Mutating a nanobody against a bacterial helix-turn-helix transcriptional regulator

The target, a bacterial helix-turn-helix transcriptional regulator: MSIDYSVIGKRIQEIRKKCGLTQERLAEKLSVSVGYISQLERGITRVNLDTLSNISSELDCDIIYFLTDVTINDKNFLNDELAKIFNDMNSSQRKMLLEIAEIIKKRTAY

The starting nanobody: QVQLQESGGGSVQAGGSLRLSCVASGSNFSEYYMDWYRQAPGKQRELVAGIDRSGSAVYGDFVKGRFTISRDNAKNTVYLQMDSLKPEDTAVYYCAAILPSDDDDADMYWGHGTQVTVSS

In silico complex, binder last:
Amino acid sequence: MSIDYSVIGKRIQEIRKKCGLTQERLAEKLSVSVGYISQLERGITRVNLDTLSNISSELDCDIIYFLTDVTINDKNFLNDELAKIFNDMNSSQRKMLLEIAEIIKKRTAY
Amino acid sequence: QVQLQESGGGSVQAGGSLRLSCVASGSNFSEYYMDWYRQAPGKQRELVAGIDRSGSAVYGDFVKGRFTISRDNAKNTVYLQMDSLKPEDTAVYYCAAILPSDDDDADMYWGHGTQVTVSS
């Protein structure tokens, strides 16, 4: 089960922006390079827990916010298989598939 | 928009020194933050050092005072002086140039890397 670091990075960026901090200012507060912050926010560099703890402290938020629903298994399960089926469908079939998918989402909630 | 070329890598015995250079081509070198990263086989790329536009530097924890980053804006060059080299410093070293951004379009440019090998 892999962690999707792009989700974590996006959340770091969102909270940083809400705090009114530039990447430069956050990097200064954490004593890291601006390039490192840029890579974390884009998910290129995998943040470790010590760094994530420091970020949560500087941004005055709960570390749990960064870690909720971050596993790739929940988001990428069977994506390739579904894409193959979808690619073989015509426009009418694709519309019907999307309607059925919305019904499934509403009925199963997780 | 900017192209980076590293040089100065090579083989050296433990305890030795190397000086890496990274020459930037393109405009506005003085506006970029410049980093050095390294990557050993099977490991994640890690920050070695970074230098901001004013010349203030940060270093990775493993550096422990052995490396010094500097820049010469007149020559469009960033340097990494590596002293007291250890075998665990063996890696490909990459130069990076960064313009920070508040959105997903952050400009980050990489060189091709230069190999550093430290033998015991």
């Amino acid at each position: 089960m892999s962690i999707d670091y792009s989700v974590i990075g996006k959340r770091i960026q969102e909270i940083r922006k809400k705090c009114g901090l530039t990447q430069e200012r956050l990097a200064e507060k954490l004593s890291v390079s601006v390039g490192y912050i840029s890579q974390l926010e884009r998910g290129i560099t995998r943040v470790n827990l010590d760094t994530l703890s420091n970020i949560s402290s500087e941004l005055d938020c709960d570390i749990i916010y960064f870690l909720t629903d971050v596993t790739i298994n929940d988001k990428n399960f069977l994506n390739d298989e579904l894409a193959k089926i979808f690619n073989d469908m015509n426009s009418s079939q694709r519309k019907m598939l999307l309607e059925i998918a919305e019904i499934i989402k509403k009925r199963t909630a997780y | 928009q900017v192209q980076l070329q590293e040089s100065g890598g090579g083989s050296v015995q433990a305890g030795g020194s190397l000086r890496l250079s990274c020459v930037a081509s393109g405009s506005n070198f003085s506006e970029y933050y410049m980093d050095w990263y390294r990557q050993a086989p099977g490991k994640q790329r890690e920050l070695v050092a970074g230098i901001d536009r004013s010349g203030s530097a940060v270093y990775g924890d493993f550096v422990k005072g052995r490396f010094t980053i500097s820049r010469d804006n007149a020559k469009n060059t960033v340097y990494l002086q590596m002293d007291s080299l250890k075998p665990e410093d063996t890696a490909v070293y990459y130069c990076a140039a960064i313009l920070p951004s508040d959105d997903d379009d952050a400009d980050m440019y990489w060189g091709h890397g230069t190999q550093v090998t430290v033998s015991s």

Residues are numbered sequentially along each chain, not by an antibody scheme. Every structure and outcome here was computed, and none was measured in an assay.

The starting site centered on target residues V32 and S33, in a loop, and the helix after them, with V34, G35, Y36 and Q39. Target E24, R42 and R46 also took part. The nanobody met this patch with its three CDRs and several framework residues.

Design 1. D104E, in CDR3, seemed to leave predicted affinity intact. The aspartate had only grazed target Q13, and the glutamate found no lasting partner. Lengthening a side chain with so little to do presumably mattered little, and the starting nanobody remained the current lead.

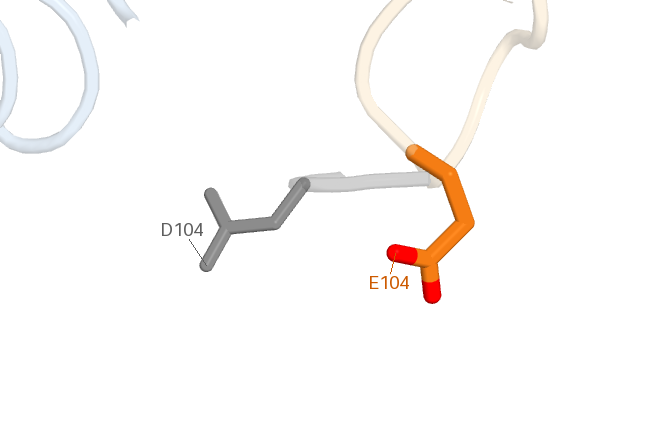
D104E with the old binder laid onto the new pose, the old side chain gray and the new one orange; target residues, blue in close-ups, are too distant to appear here. In every panel, a dashed line is a polar contact in that particular model; a bond that most other predictions lack is treated as absent in the text.

Design 2. Checked computationally, M108F in CDR3 looked like a wash. Methionine had rested against target G35 and Q39, and phenylalanine did the same. Glycine leaves an open patch on a helix, which either hydrophobic side chain could apparently cover. The lead kept methionine.

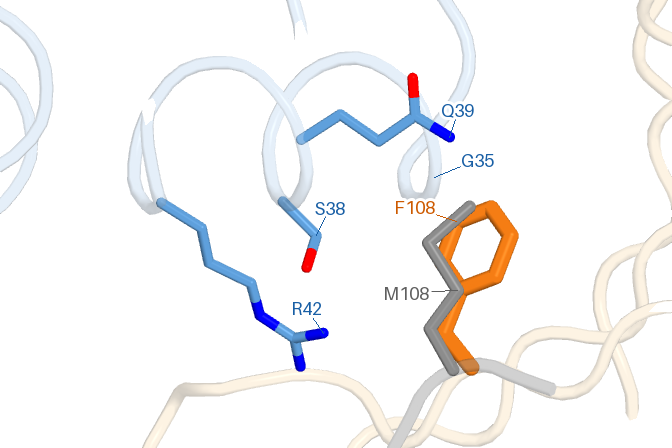
M108F beside target G35, S38, Q39 and R42.

Design 3. Taken together, V58L in CDR2 and D102Y in CDR3 appeared to disfavor predicted binding. Binder V58 had sat against target V32 and S33, while D102 only brushed target K17 and T22. The mutant could not be placed reliably, so there were no new contacts to read. Either larger side chain might have been responsible, and both were dropped.

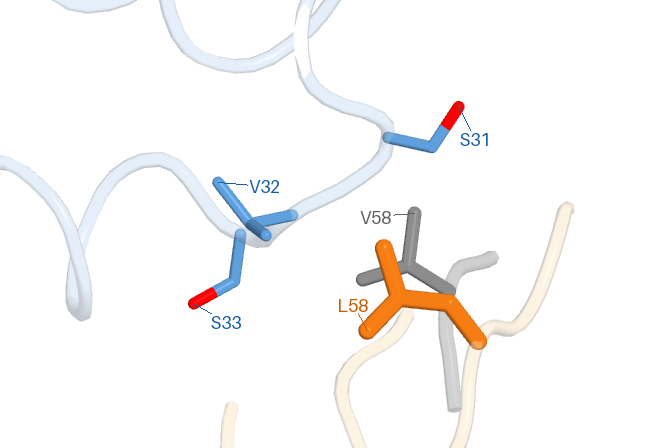
V58L beside target S31, V32 and S33.

Design 4. With D35Q in CDR1 and D102W in CDR3, modelled binding was far worse. Binder D35 had hydrogen-bonded to target S33, whereas D102 lay at the rim near target K17 and T22. No trustworthy complex emerged. Disturbing the serine bond was a plausible cause, but the bulky tryptophan could not be ruled out. Neither was kept.

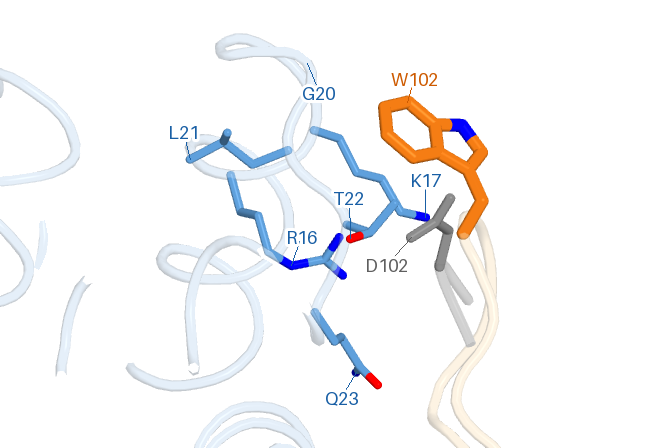
D102W near target R16, K17, T22 and Q23.

Design 5. A106Q, in CDR3, seemed to make no real difference to computed affinity. Alanine and glutamine both hydrogen-bonded to target R42 through the binder's backbone, which probably explained the tolerance. Elsewhere, binder D102 gained contact with target T22, and binder P100 lost contact with target E24. The lead stayed as it was.

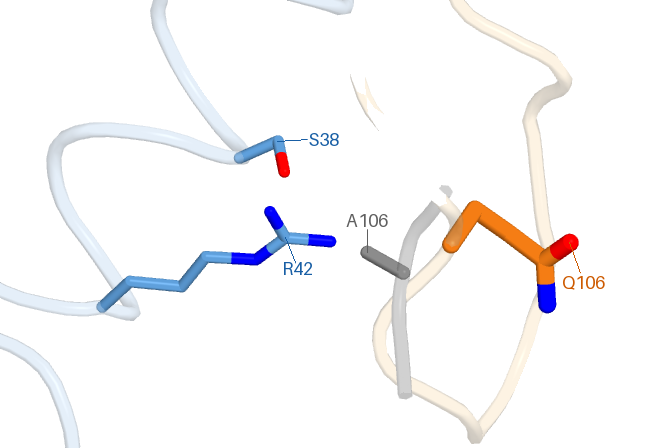
A106Q beside target S38 and R42.

Design 6. In the prediction, the CDR3 pair I98V and D105L looked like an upgrade. Binder I98 had touched target G35, and the smaller valine touched V34 as well. Binder D105 had lacked a steady partner, whereas leucine lay against target E41 and R42, whose side chains offer nonpolar carbon despite their charged tips. New hydrogen bonds joined binder Q44 to the backbone of target R46, and the backbone of binder A106 to target S38. Neither mutation could be credited alone, and both went into the current lead.

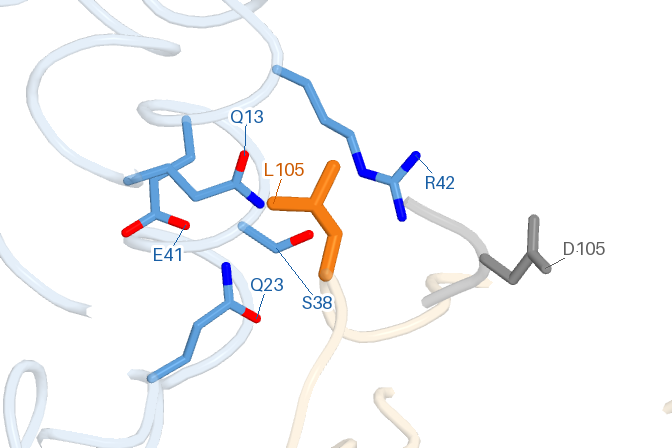
D105L near target Q23, S38, E41 and R42, with the old binder laid onto the new pose.

Design 7. Taken on its own, D103E in CDR3 appeared to disfavor modelled binding. The aspartate's backbone had hydrogen-bonded to target K17, but the glutamate held no stable contact. Binder L105 also lost target E41, although binder D104 picked up target K17 and Q23. The loop seemed to have shifted, but the contacts did not show why an extra methylene would move it. The mutation was discarded.

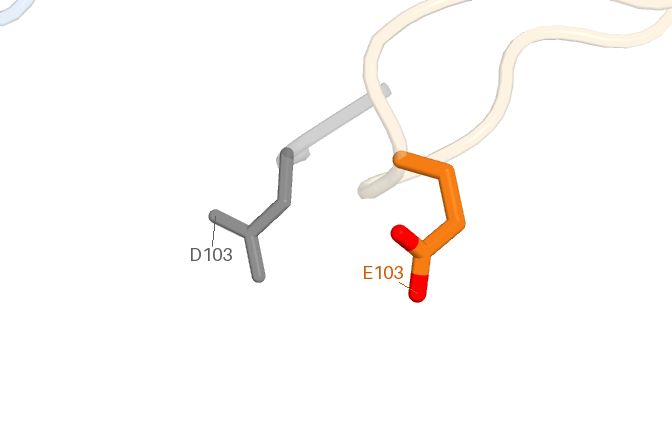
D103E, with no target residue near enough to be drawn.

Design 8. Checked computationally, L105V looked like a step up. Leucine had leaned on target E41 and R42. Valine kept R42 and traded E41 for Q23 and S38, while binder M108 also reached target S38. The shorter, branched side chain may have let CDR3 settle closer to that helix. This design became the current lead.

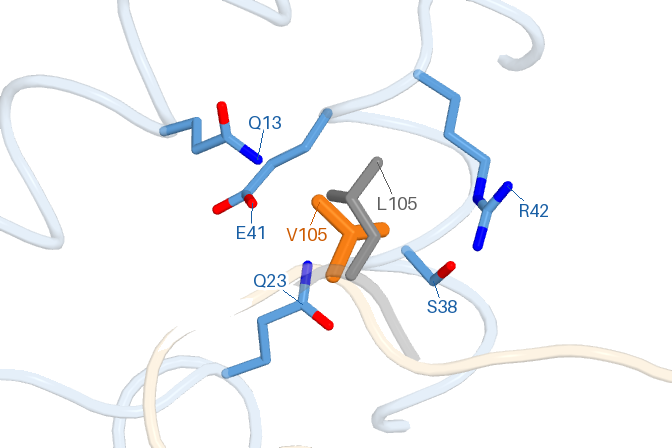
L105V among target Q13, Q23, S38, E41 and R42.

Design 9. Under P100L, in CDR3, predicted binding was better. Proline had touched only target E24, while leucine also reached the hydrophobic V34. Binder D103 gained contact with target T22 and a backbone-to-backbone hydrogen bond with target E24, and binder L47 reached target V32. The costs were the salt bridge from binder R53 to target E24, and the contacts of binder V98 and V105 with target V34 and Q23, respectively. Removing proline's ring may have freed the loop to fit more closely. L100 joined the current lead.

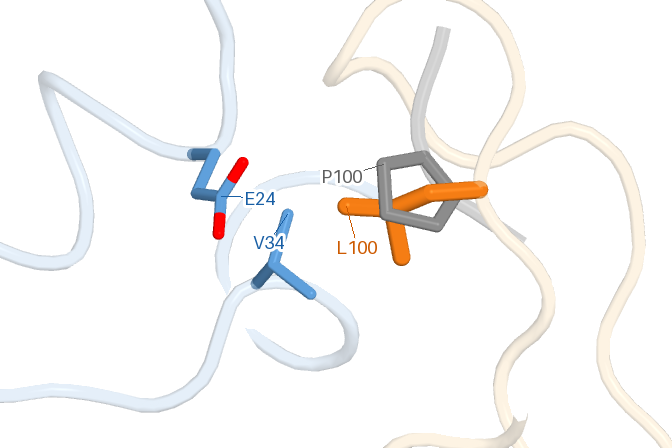
P100L beside target E24 and V34.

Design 10. V98H with D103N, both in CDR3, seemed to diminish predicted affinity. Histidine kept valine's contact with target G35 and added a hydrogen bond to target Q39. Asparagine kept the aspartate's contacts and replaced its like-charge approach to target E24 with a hydrogen bond. Binder Y37 and V105 gained contacts too, but binder Q44 lost its bond to the backbone of target R46, and binder M108 left target G35. Histidine may have crowded the glycine patch, though the pair could not isolate that. Despite the new hydrogen bonds, neither was carried forward.

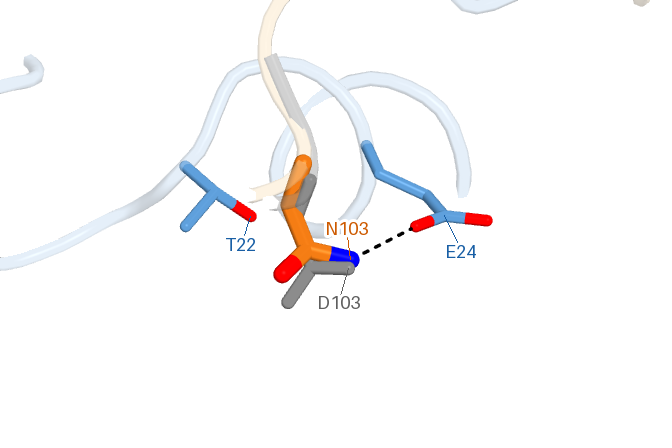
D103N beside target T22 and E24.

Design 11. Tried again on the current lead, D104E appeared neutral for computed binding. By now binder D104 made a salt bridge with target R16, lay against target Q23 and hydrogen-bonded to its backbone. Glutamate preserved all of this, and binder Y37 gained a hydrogen bond to target Q39. A carboxylate of either length seemed to serve, so aspartate stayed.

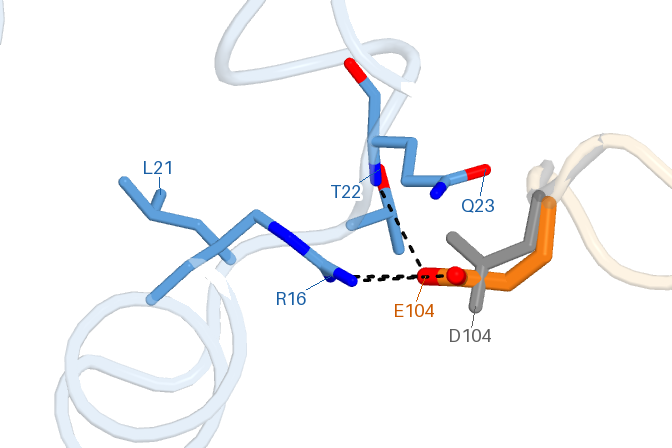
D104E beside target R16, L21, T22 and Q23.

Design 12. Under D103K, modelled binding was essentially unaffected. Lysine kept the contact with target T22 and the backbone bond with target E24, and also lay against E24. Reversing the charge beside that glutamate might have been expected to help, but no salt bridge formed. In this lead the position seemed to work mainly through its backbone, and D103 was retained.

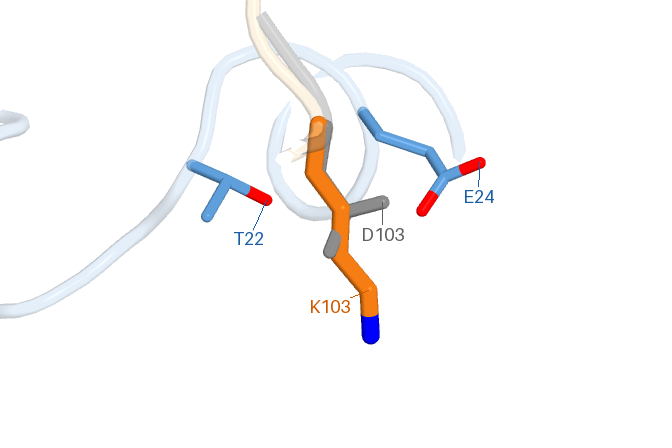
D103K beside target T22 and E24.

Design 13. Y33N with D35Q, both in CDR1, seemed to diminish predicted affinity sharply. Binder Y33 had hydrogen-bonded to target E24 and rested on E24 and V34, while binder D35 bonded to target S33. The mutant had no dependable placement, and either change could have been the cause. The current lead stood.

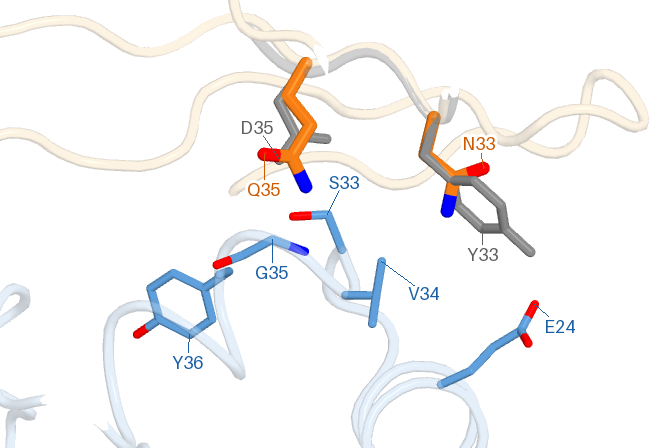
Y33N and D35Q laid onto the earlier design's pose, with target E24, S33, V34, G35 and Y36.

Design 14. In the prediction, D104Y looked like a downgrade. Tyrosine merely skimmed target Q13 and Q23, giving up the salt bridge to R16 and the bond to the Q23 backbone. Neighboring binder D103 also lost its backbone bond with target E24. Since glutamate had been tolerated, the missing negative charge was a likely cause, perhaps along with the ring's bulk. Aspartate stayed.

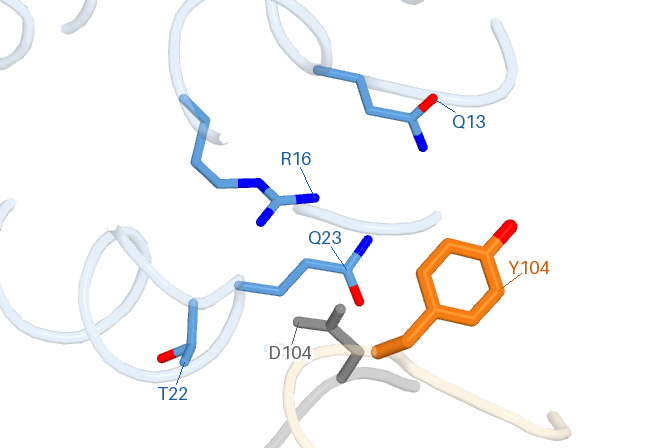
D104Y near target Q13, R16, T22 and Q23.

Design 15. Taken on its own, D35N appeared to disfavor computed binding strongly. Aspartate had hydrogen-bonded to target S33, and with asparagine the nanobody could not be positioned with any confidence. The two residues are nearly the same size, which suggested that the carboxylate itself mattered, perhaps as a stronger acceptor for the serine. The mutation was dropped.

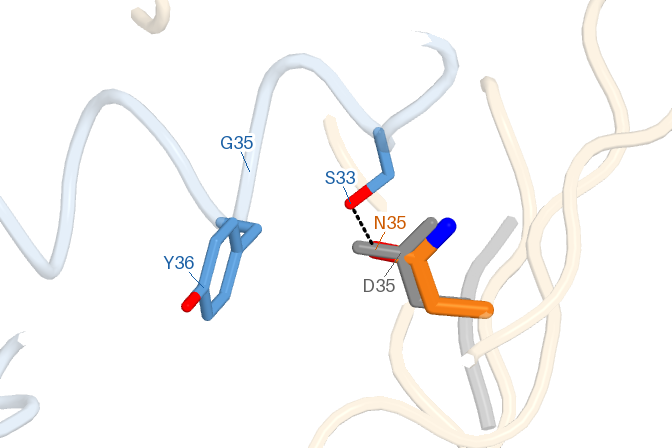
D35N beside target S33, G35 and Y36.

Design 16. Under Y33N alone, predicted binding was about the same. Asparagine lost the tyrosine's contacts with target E24 and V34. Binder L100 also left E24, while binder D103 came to rest against it. The tyrosine thus looked dispensable, which pointed to D35Q as the main problem in design 13, although that mutation was never tried alone. The lead kept Y33.

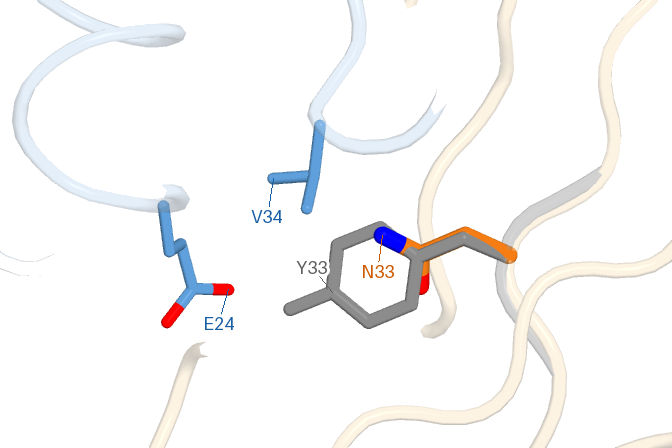
Y33N beside target E24 and V34.

The best overall was design 9, which carried I98V, P100L and D105V. It had a confidently modelled interface and was predicted to bind far better than the starting nanobody.

Its sequence: QVQLQESGGGSVQAGGSLRLSCVASGSNFSEYYMDWYRQAPGKQRELVAGIDRSGSAVYGDFVKGRFTISRDNAKNTVYLQMDSLKPEDTAVYYCAAVLLSDDDVADMYWGHGTQVTVSS

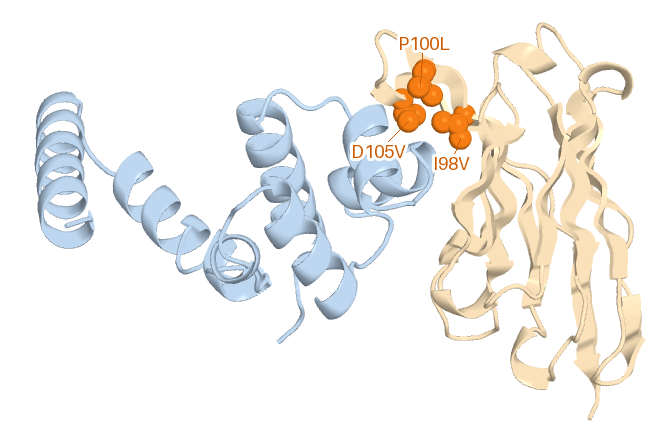
The whole final complex, with the target pale blue, the binder pale orange and the side chains that differ from the start as orange spheres.

For this target, the predictions favored two acidic anchors on the binder: aspartate at 35, facing target S33, and aspartate or glutamate at 104, facing target R16 and Q23. They also favored nonpolar CDR3 side chains along the target helix, with leucine at 100 against V34 and valine at 105, which ended up against V34 and S38. Valine at 98 and methionine at 108 covered target G35, though V98 was never tested alone and phenylalanine served equally at 108 in the starting design. Binder Y37, Q44, L47 and V58 completed the interface, but their individual worth was not established.

Binder positions 33 and 106 each tolerated the substitution tried alone there. Position 103 accepted lysine in the final lead but fared worse with glutamate in an earlier one. The predictions argued most strongly against an amide at 35, and also against tyrosine at 104 and the pairs V58L with D102Y and V98H with D103N.